# Side-chain substitutions in an antibody Fv against a plasmid stabilization protein

The target is a plasmid stabilization system protein from Desulfovibrionaceae.

Target sequence: MQIRFSPESVEDLKCLYEFIAEHDMDAARATALNLKSAINRFADFPHIGHPLDDLVGVREFVFGRYVIRYMVKEGFVYVLRVWHGREDR

Starting Fv, numbered sequentially along each chain: VH: QVQLVQSGAEVKKPGASVKVSCKASGYTFTDYAINWMRQAPGQGLEWMGWIDPASSETKYADKFQGRVTFTLDTSISTAYMELSRLRSDDTAVYYCARLNLNYYDDDDYWGQGTLVTVSS VL: DVVMTQSPLSLPVTLGQPASISCRSSQSLLVPFLGNLLHWYLQKPGQSPQLLIYKARKRFSGVPDRFSGSGSGTDFTLKISRVEAEDVGVYYCMQSLKGPITFGQGTKLEIK

The two are predicted to dock like this:
């Protein structure tokens, strides 16, 4: 499957990168690579995220301290949002 | 209480097709993909692909591309696997499963298996 | 494709003795925050496969504590501390890092 990003998710990723990079550029780069790798796995396993009760067809995948919200539509995986701070441990 | 119940054993001739059903119960059918595996007698497990009941999207393993078709009837929470142009080496037990690929939930469910025998 | 190689393929064991099964992957299965995407299944005679261990080390619900998993990256081990009659069957490792999902060849455990 091909992966697409909403305008909101692109902005989310930019804000996350810039926030981390202000304090630790190496950590920002590592985080960006890890998130990219995690999102790329949706191409093979688009159903690894937890379905949301209130948003039909929408899933969330917890990846460390990050939550990736996405949906599968018409042969594409659409990344909708990326958040920090929703730790479910 | 989650269950995946498959259709009964089948005997087919080479060149025929077979359609195996997998009826799901105990959960919201559209929330999880159905994976299909097979196992030839005395051999290991082989992944055939998945279908998403919410979108009807499919993924087929390259080996089966062009011979296998996954379909659904969501009104009865049932997935189907059809394999065409059968050969004797398609003799196997076919499984449907809801695999725990997210590993957040303690969920992994397999159907009981359907023996398909292809004899010349 | 990620190739999964098990050893041994046949494992006769005396009842009450330990058993160990090795699984090697053709590439690292370790993912940040998620751990190793390597899982162990048991298929008892005449039954469907059942999940024993997920993420290399975590016991699935209802699995006895005599089963344990270890390893990281490309080398993994399933251990049974004391084999019981109900442990007879074929053990498979499975990777979920990349499609296609792939299984090891299986290890047939039998009581001598």
């Amino acid at each position: 499957m091909q992966i697409r990003f909403s305008p909101e998710s692109v902005e989310d990723l930019k804000c996350l990168y810039e926030f981390i990079a202000e304090h630790d550029m190496d950590a920002a780069r590592a985080t960006a690579l890890n998130l990219k790798s995690a999102i790329n796995r949706f191409a093979d396993f688009p159903h690894i995220g937890h379905p949301l009760d209130d948003l039909v067809g929408v899933r969330e995948f917890v990846f460390g301290r990050y939550v990736i919200r996405y949906m599968v539509k018409e042969g594409f995986v659409y990344v909708l949002r990326v958040w920090h701070g929703r730790e479910d441990r | 209480q989650v269950q995946l119940v498959q259709s009964g054993a089948e005997v087919k001739k080479p060149g025929a097709s077979v359609k195996v059903s997998c009826k799901a119960s105990g959960y919201t059918f559209t929330d999880y993909a159905i994976n299909w595996m097979r196992q030839a007698p005395g051999q290991g497990l082989e992944w055939m692909g998945w279908i998403d009941p919410a979108s009807s999207e499919t993924k087929y393993a390259d080996k089966f591309q062009g011979r296998v078709t996954f379909t659904l009837d969501t009104s009865i929470s049932t997935a189907y696997m059809e394999l065409s142009r059968l050969r004797s080496d398609d003799t196997a037990v076919y499984y449907c499963a809801r695999l725990n690929l997210n590993y957040y939930d303690d969920d992994d469910y397999w159907g009981q298996g359907t023996l398909v025998t292809v004899s010349s | 494709d990620v190739v999964m190689t098990q050893s041994p393929l046949s494992l006769p064991v005396t009842l009450g003795q330990p058993a160990s099964i090795s699984c090697r992957s053709s590439q690292s299965l370790l993912v940040p925050f998620l751990g190793n995407l390597l899982h162990w299944y048991l298929q008892k005679p005449g039954q469907s496969p059942q999940l024993l261990i997920y993420k290399a080390r975590k016991r699935f619900s209802g699995v006895p504590d005599r089963f344990s998993g270890s390893g990281s990256g490309t080398d993994f081990t399933l251990k049974i501390s004391r084999v019981e009659a109900e442990d007879v069957g074929v053990y498979y490792c499975m990777q979920s890092l990349k499609g296609p999902i792939t299984f090891g060849q299986g290890t047939k455990l039998e009581i001598k």

All structures and binding effects described here are predicted by computation, and none is measured in the laboratory.

## 1. Heavy D31N

The heavy D31N variant, in CDR-H1, ranks about the same as the starting design and is not kept. Asparagine, like aspartate, rests against target Pro51 and makes a backbone hydrogen bond to target Arg59. Despite the nearby arginine, the negative charge appears to contribute little.

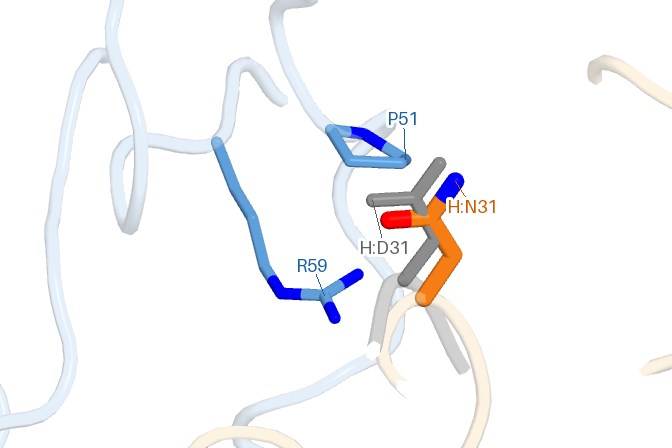
Heavy D31N with target Pro51 and Arg59, showing the old side chain in gray, the new one in orange and target residues in blue. Here and below, any dashes link polar atoms that lie close in one sampled model; the discussion ignores those that don't recur across predictions.

## 2. Light L97S

Light L97S, in CDR-L3, is predicted to be harmless but brings no gain, so leucine stays. Both side chains only graze target Arg41 and Phe45. New contacts appear elsewhere without improving the ranking: heavy Tyr103 with target Phe61, light Val31 with target Arg41, and light Phe33 with target Asn34.

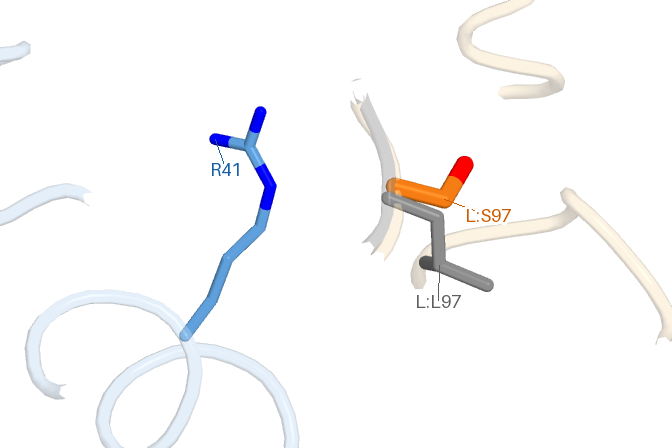
Light L97S with target Arg41.

## 3. Heavy D31P

With heavy D31P, predicted binding is essentially unchanged, and the starting design stands. Proline keeps the contact with target Pro51 and the backbone hydrogen bond to target Arg59. Its ring removes the amide hydrogen but leaves the carbonyl, which is presumably the group that bonds.

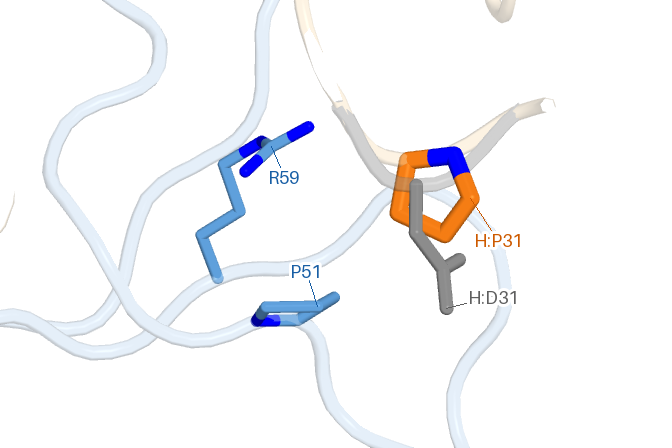
Heavy D31P with target Pro51 and Arg59.

## 4. Light F33Y

Light F33Y, in CDR-L1, gives a better predicted binder, which becomes the best design so far. Both rings lie against target Phe63 and Gly64, so the contacts do not explain the gain. Tyrosine adds only a hydroxyl group, suggesting that a ring with some polarity suits this site.

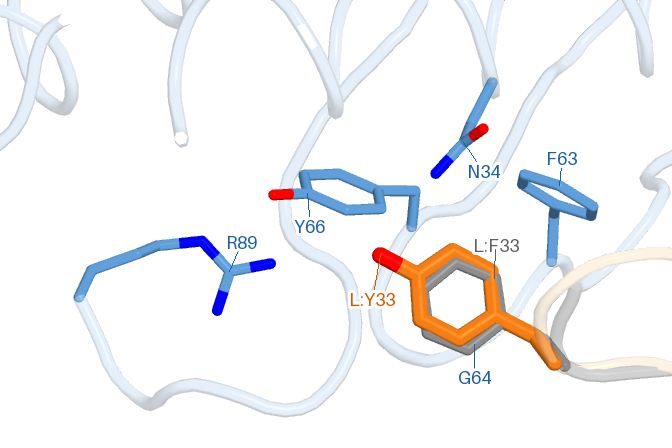
Light F33Y with target Asn34, Phe63, Gly64, Tyr66 and Arg89.

## 5. Heavy D31N

Heavy D31N, now tried alongside light Tyr33, again ranks level with its parent and is set aside. The contact with target Pro51 and the backbone hydrogen bond to target Arg59 persist as before.

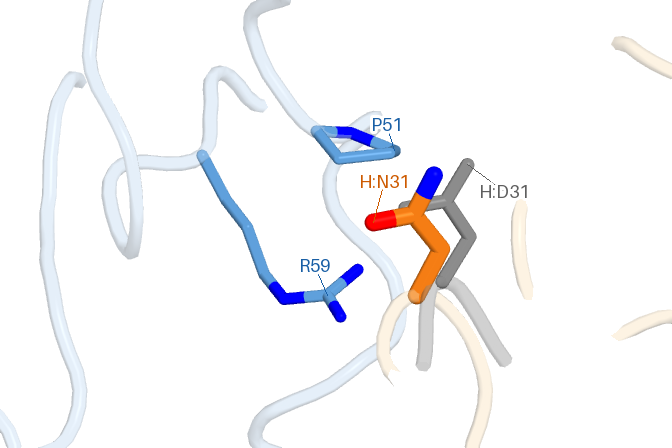
Heavy D31N with target Pro51 and Arg59.

## 6. Light L34I

The light L34I variant, in CDR-L1, is predicted to bind about as well as the best design so far, and leucine is retained. Either isomer sits against target Phe61 and Phe63, so this aromatic patch seems to accept both hydrophobic shapes. Heavy Tyr103 gains a hydrogen bond to target Arg41 and a contact with target Phe61, with no net benefit.

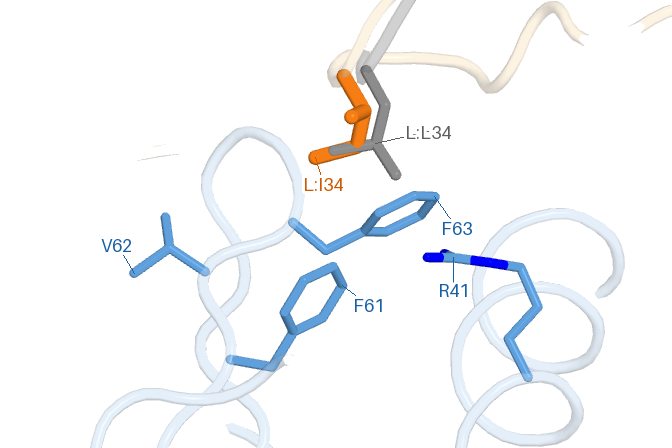
Light L34I with target Arg41, Phe61, Val62 and Phe63.

## 7. Heavy W50T

Heavy W50T, in CDR-H2, ranks far worse and is rejected. Tryptophan donates a hydrogen bond to the backbone of target Asp44 while its broad ring lies against target Pro46 and His47. Threonine cannot be placed reliably in the model, so its contacts are unknown. It is probably much too short to replace the indole in either role.

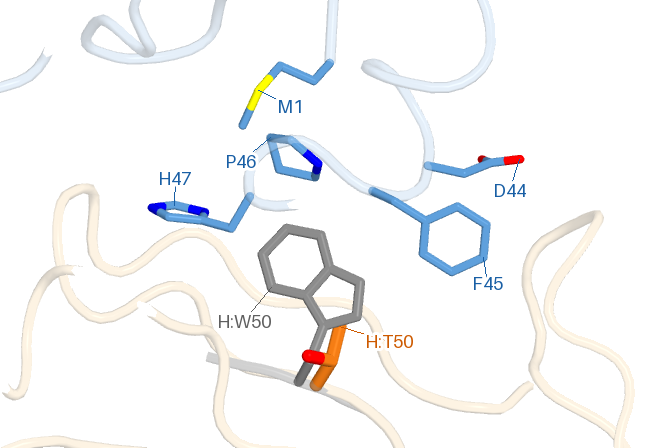
Heavy W50T with target Met1, Asp44, Phe45, Pro46 and His47.

## 8. Light L97K

Light L97K is predicted to be neutral and is not carried forward. In the best design so far, light Leu97 makes a backbone hydrogen bond to target Arg41, and lysine preserves it. An interaction through the main chain would explain why hydrophobic, small polar and positive side chains all fare alike here.

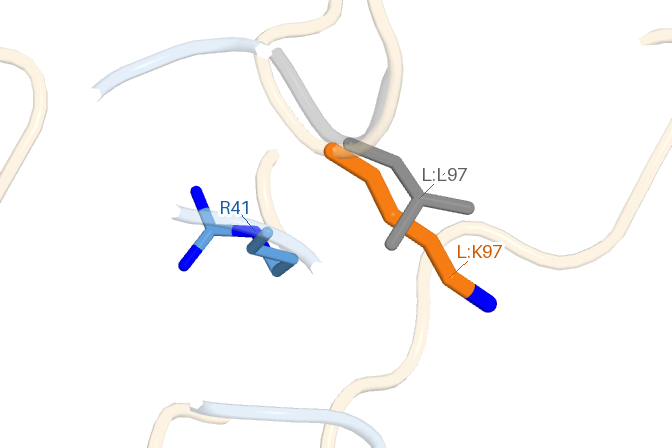
Light L97K with target Arg41.

## 9. Heavy A33V

Heavy A33V, in CDR-H1, yields a poorer predicted binder, so alanine stays. Both residues touch target His47, and the variant even gains a salt bridge from heavy Lys59 to target Asp44. No lost contact accounts for the decline, although the branched valine may crowd the histidine where a single methyl group fits.

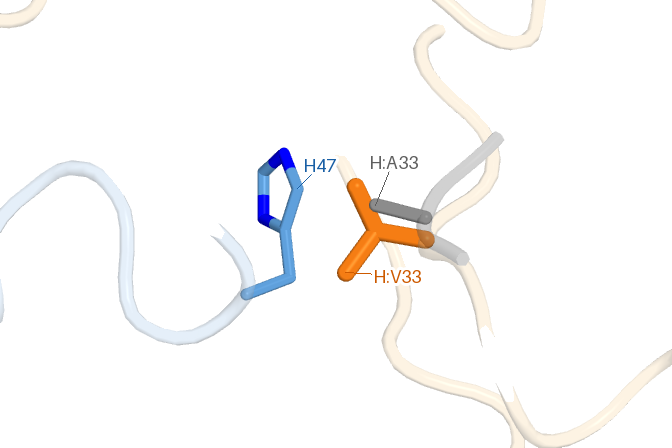
Heavy A33V with target His47.

## 10. Heavy D31S

Heavy D31S leaves the ranking about where it is and is not adopted. Serine keeps the contact with target Pro51 and the backbone bond to target Arg59, while heavy Tyr103 gains a hydrogen bond to target Arg41. With aspartate, asparagine, proline and serine performing similarly, backbone placement seems to matter more here than side-chain chemistry.

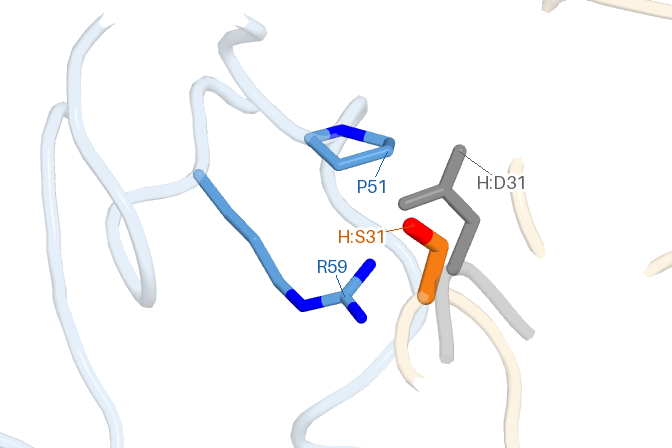
Heavy D31S with target Pro51 and Arg59.

## 11. Light Y33H

The light Y33H variant ranks on a par with the best design so far, which keeps its tyrosine. Histidine likewise meets target Phe63 and Gly64, and heavy Tyr103 again picks up a hydrogen bond to target Arg41. Histidine and tyrosine both combine a flat ring with a polar group, which fits the idea that polarity helps at this position.

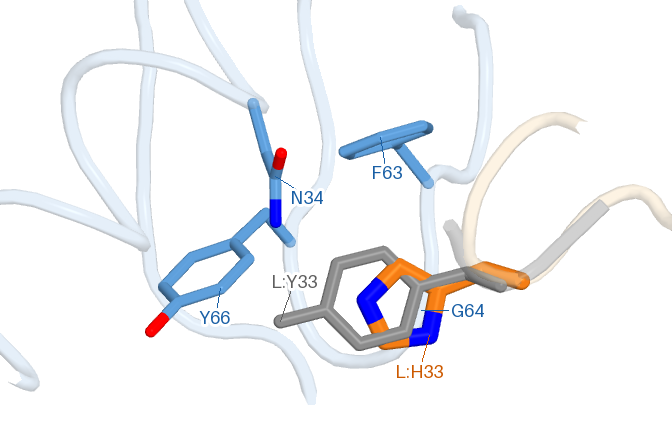
Light Y33H with target Asn34, Phe63, Gly64 and Tyr66.

## 12. Light V31A

Light V31A, in CDR-L1, is predicted to be harmful and is discarded. Valine reaches target Phe63, whereas the shorter alanine makes no lasting contact with the target. Lost hydrophobic packing is the likely cause, and a new contact between heavy Tyr32 and target Pro51 does not compensate.

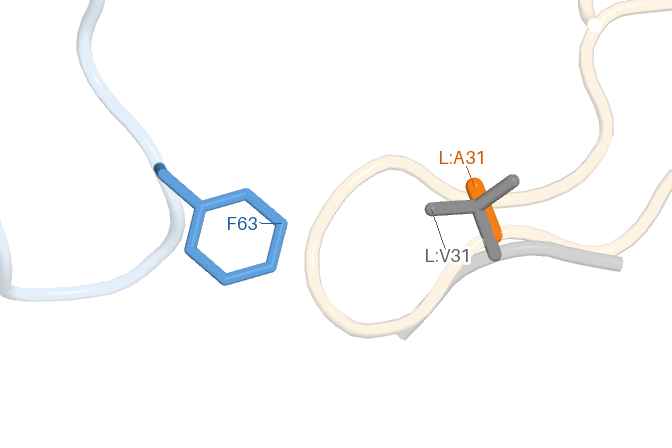
Light V31A with target Phe63.

## 13. Light G99A

With light G99A, in CDR-L3, the Fv is predicted to bind better, and the substitution joins light F33Y in the best design so far. Alanine retains glycine's backbone hydrogen bond to target Asp44 and adds close contacts with target Asp44 and Phe45. Its methyl group probably fills a small gap.

Heavy Lys59 also forms a salt bridge with target Asp44. This may contribute, but the same bridge appears in the poorer heavy A33V variant, so it does not guarantee a gain.

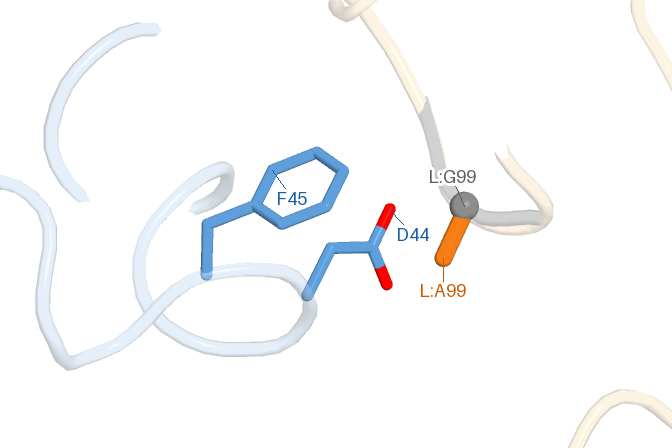
Light G99A with target Asp44 and Phe45.

## 14. Heavy N100G

Heavy N100G, in CDR-H3, makes no appreciable difference to predicted binding, and asparagine remains. Neither residue engages the target consistently, which is probably why removing the side chain costs so little.

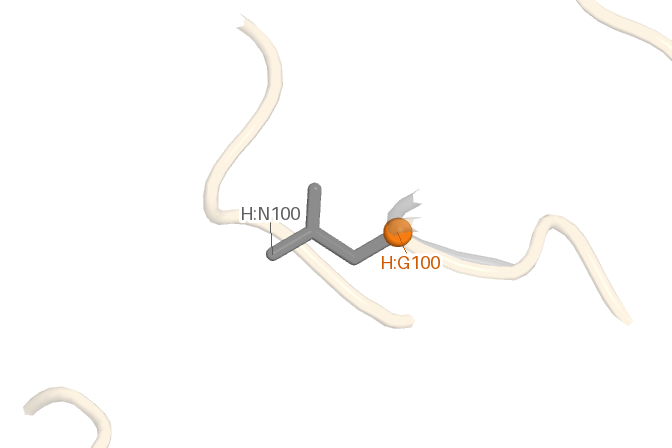
Heavy N100G, with no target residue close enough to be drawn.

## 15. Heavy A54K

The heavy A54K variant, in CDR-H2, ranks worse and is dropped. Alanine lightly brushes target Arg59, while lysine makes only a glancing contact with target Gly57. Such marginal contacts explain little, but a long, positive side chain may be unwelcome near the arginine.

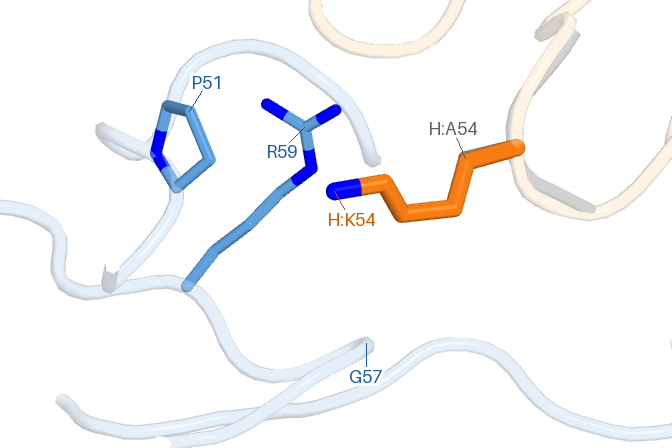
Heavy A54K with target Pro51, Gly57 and Arg59.

## 16. Light K98Q

Light K98Q, in CDR-L3, is predicted to be neither helpful nor harmful, so lysine stays. Both residues merely skim target Asp44 and Phe45. The lysine forms no salt bridge with that aspartate, and its charge appears dispensable.

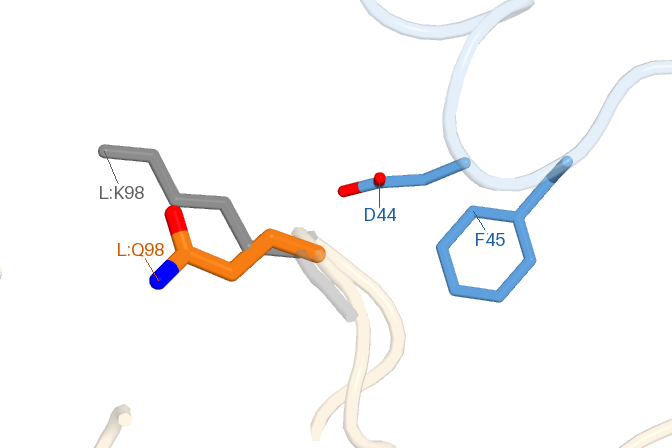
Light K98Q with target Asp44 and Phe45.

## 17. Heavy Y103R

Heavy Y103R, in CDR-H3, produces a better predicted binder and is kept. Tyrosine hydrogen-bonds to target Arg41 and leans on target Phe61, whereas arginine holds no persistent target contact. Neighbouring heavy Tyr104 also loses its contact with target His50. Because these changes are all losses, the contacts leave the improvement unexplained.

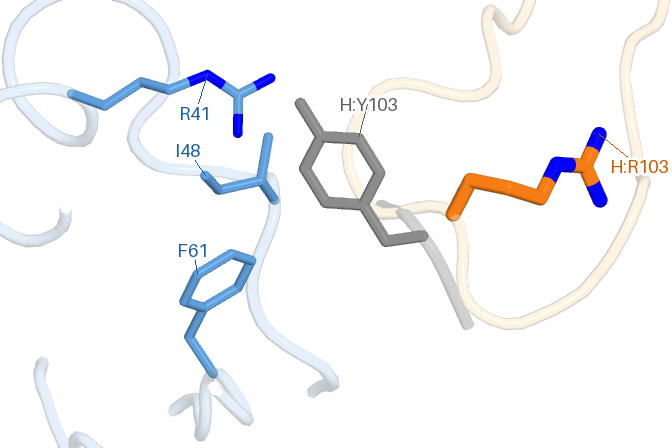
Heavy Y103R with target Arg41, Ile48 and Phe61.

## The final design

The best design overall carries light F33Y, light G99A and heavy Y103R. It ranks far better than the starting design, and its interface is predicted with confidence.

Final sequence: VH: QVQLVQSGAEVKKPGASVKVSCKASGYTFTDYAINWMRQAPGQGLEWMGWIDPASSETKYADKFQGRVTFTLDTSISTAYMELSRLRSDDTAVYYCARLNLNRYDDDDYWGQGTLVTVSS VL: DVVMTQSPLSLPVTLGQPASISCRSSQSLLVPYLGNLLHWYLQKPGQSPQLLIYKARKRFSGVPDRFSGSGSGTDFTLKISRVEAEDVGVYYCMQSLKAPITFGQGTKLEIK

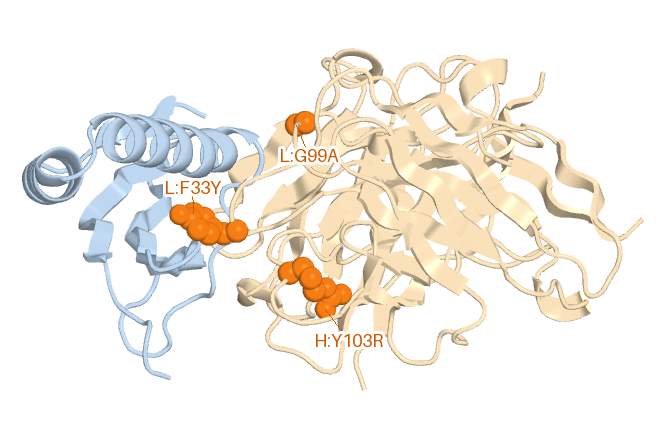
The whole final complex, with the target in pale blue, the binder in pale orange and the side chains that differ from the start as orange spheres.

## What this target wants from a binder

Along target Asp44 to His47, the predictions favor closely matched side-chain sizes. Heavy position 50 is best left as tryptophan, which supplies both a large ring and a hydrogen bond. Alanine is preferred to valine at heavy 33 and to glycine at light 99. Heavy Leu101 and light Ile101 also cover target Phe45, and heavy Lys59 pairs with target Asp44, although none of these three is tested by substitution.

Around target Phe61, Phe63 and Gly64, the predictions favor hydrophobic packing from CDR-L1: valine at light 31, leucine or isoleucine at light 34, and a ring with a polar group, tyrosine or histidine, at light 33.

Heavy 31 and light 97 bond to target arginines through their backbones and tolerate every replacement tried. At heavy 103, arginine is favored over tyrosine for reasons the contacts do not reveal. The predictions argue against shrinking heavy Trp50 or light Val31, enlarging heavy Ala33, or placing lysine at heavy 54 near target Arg59.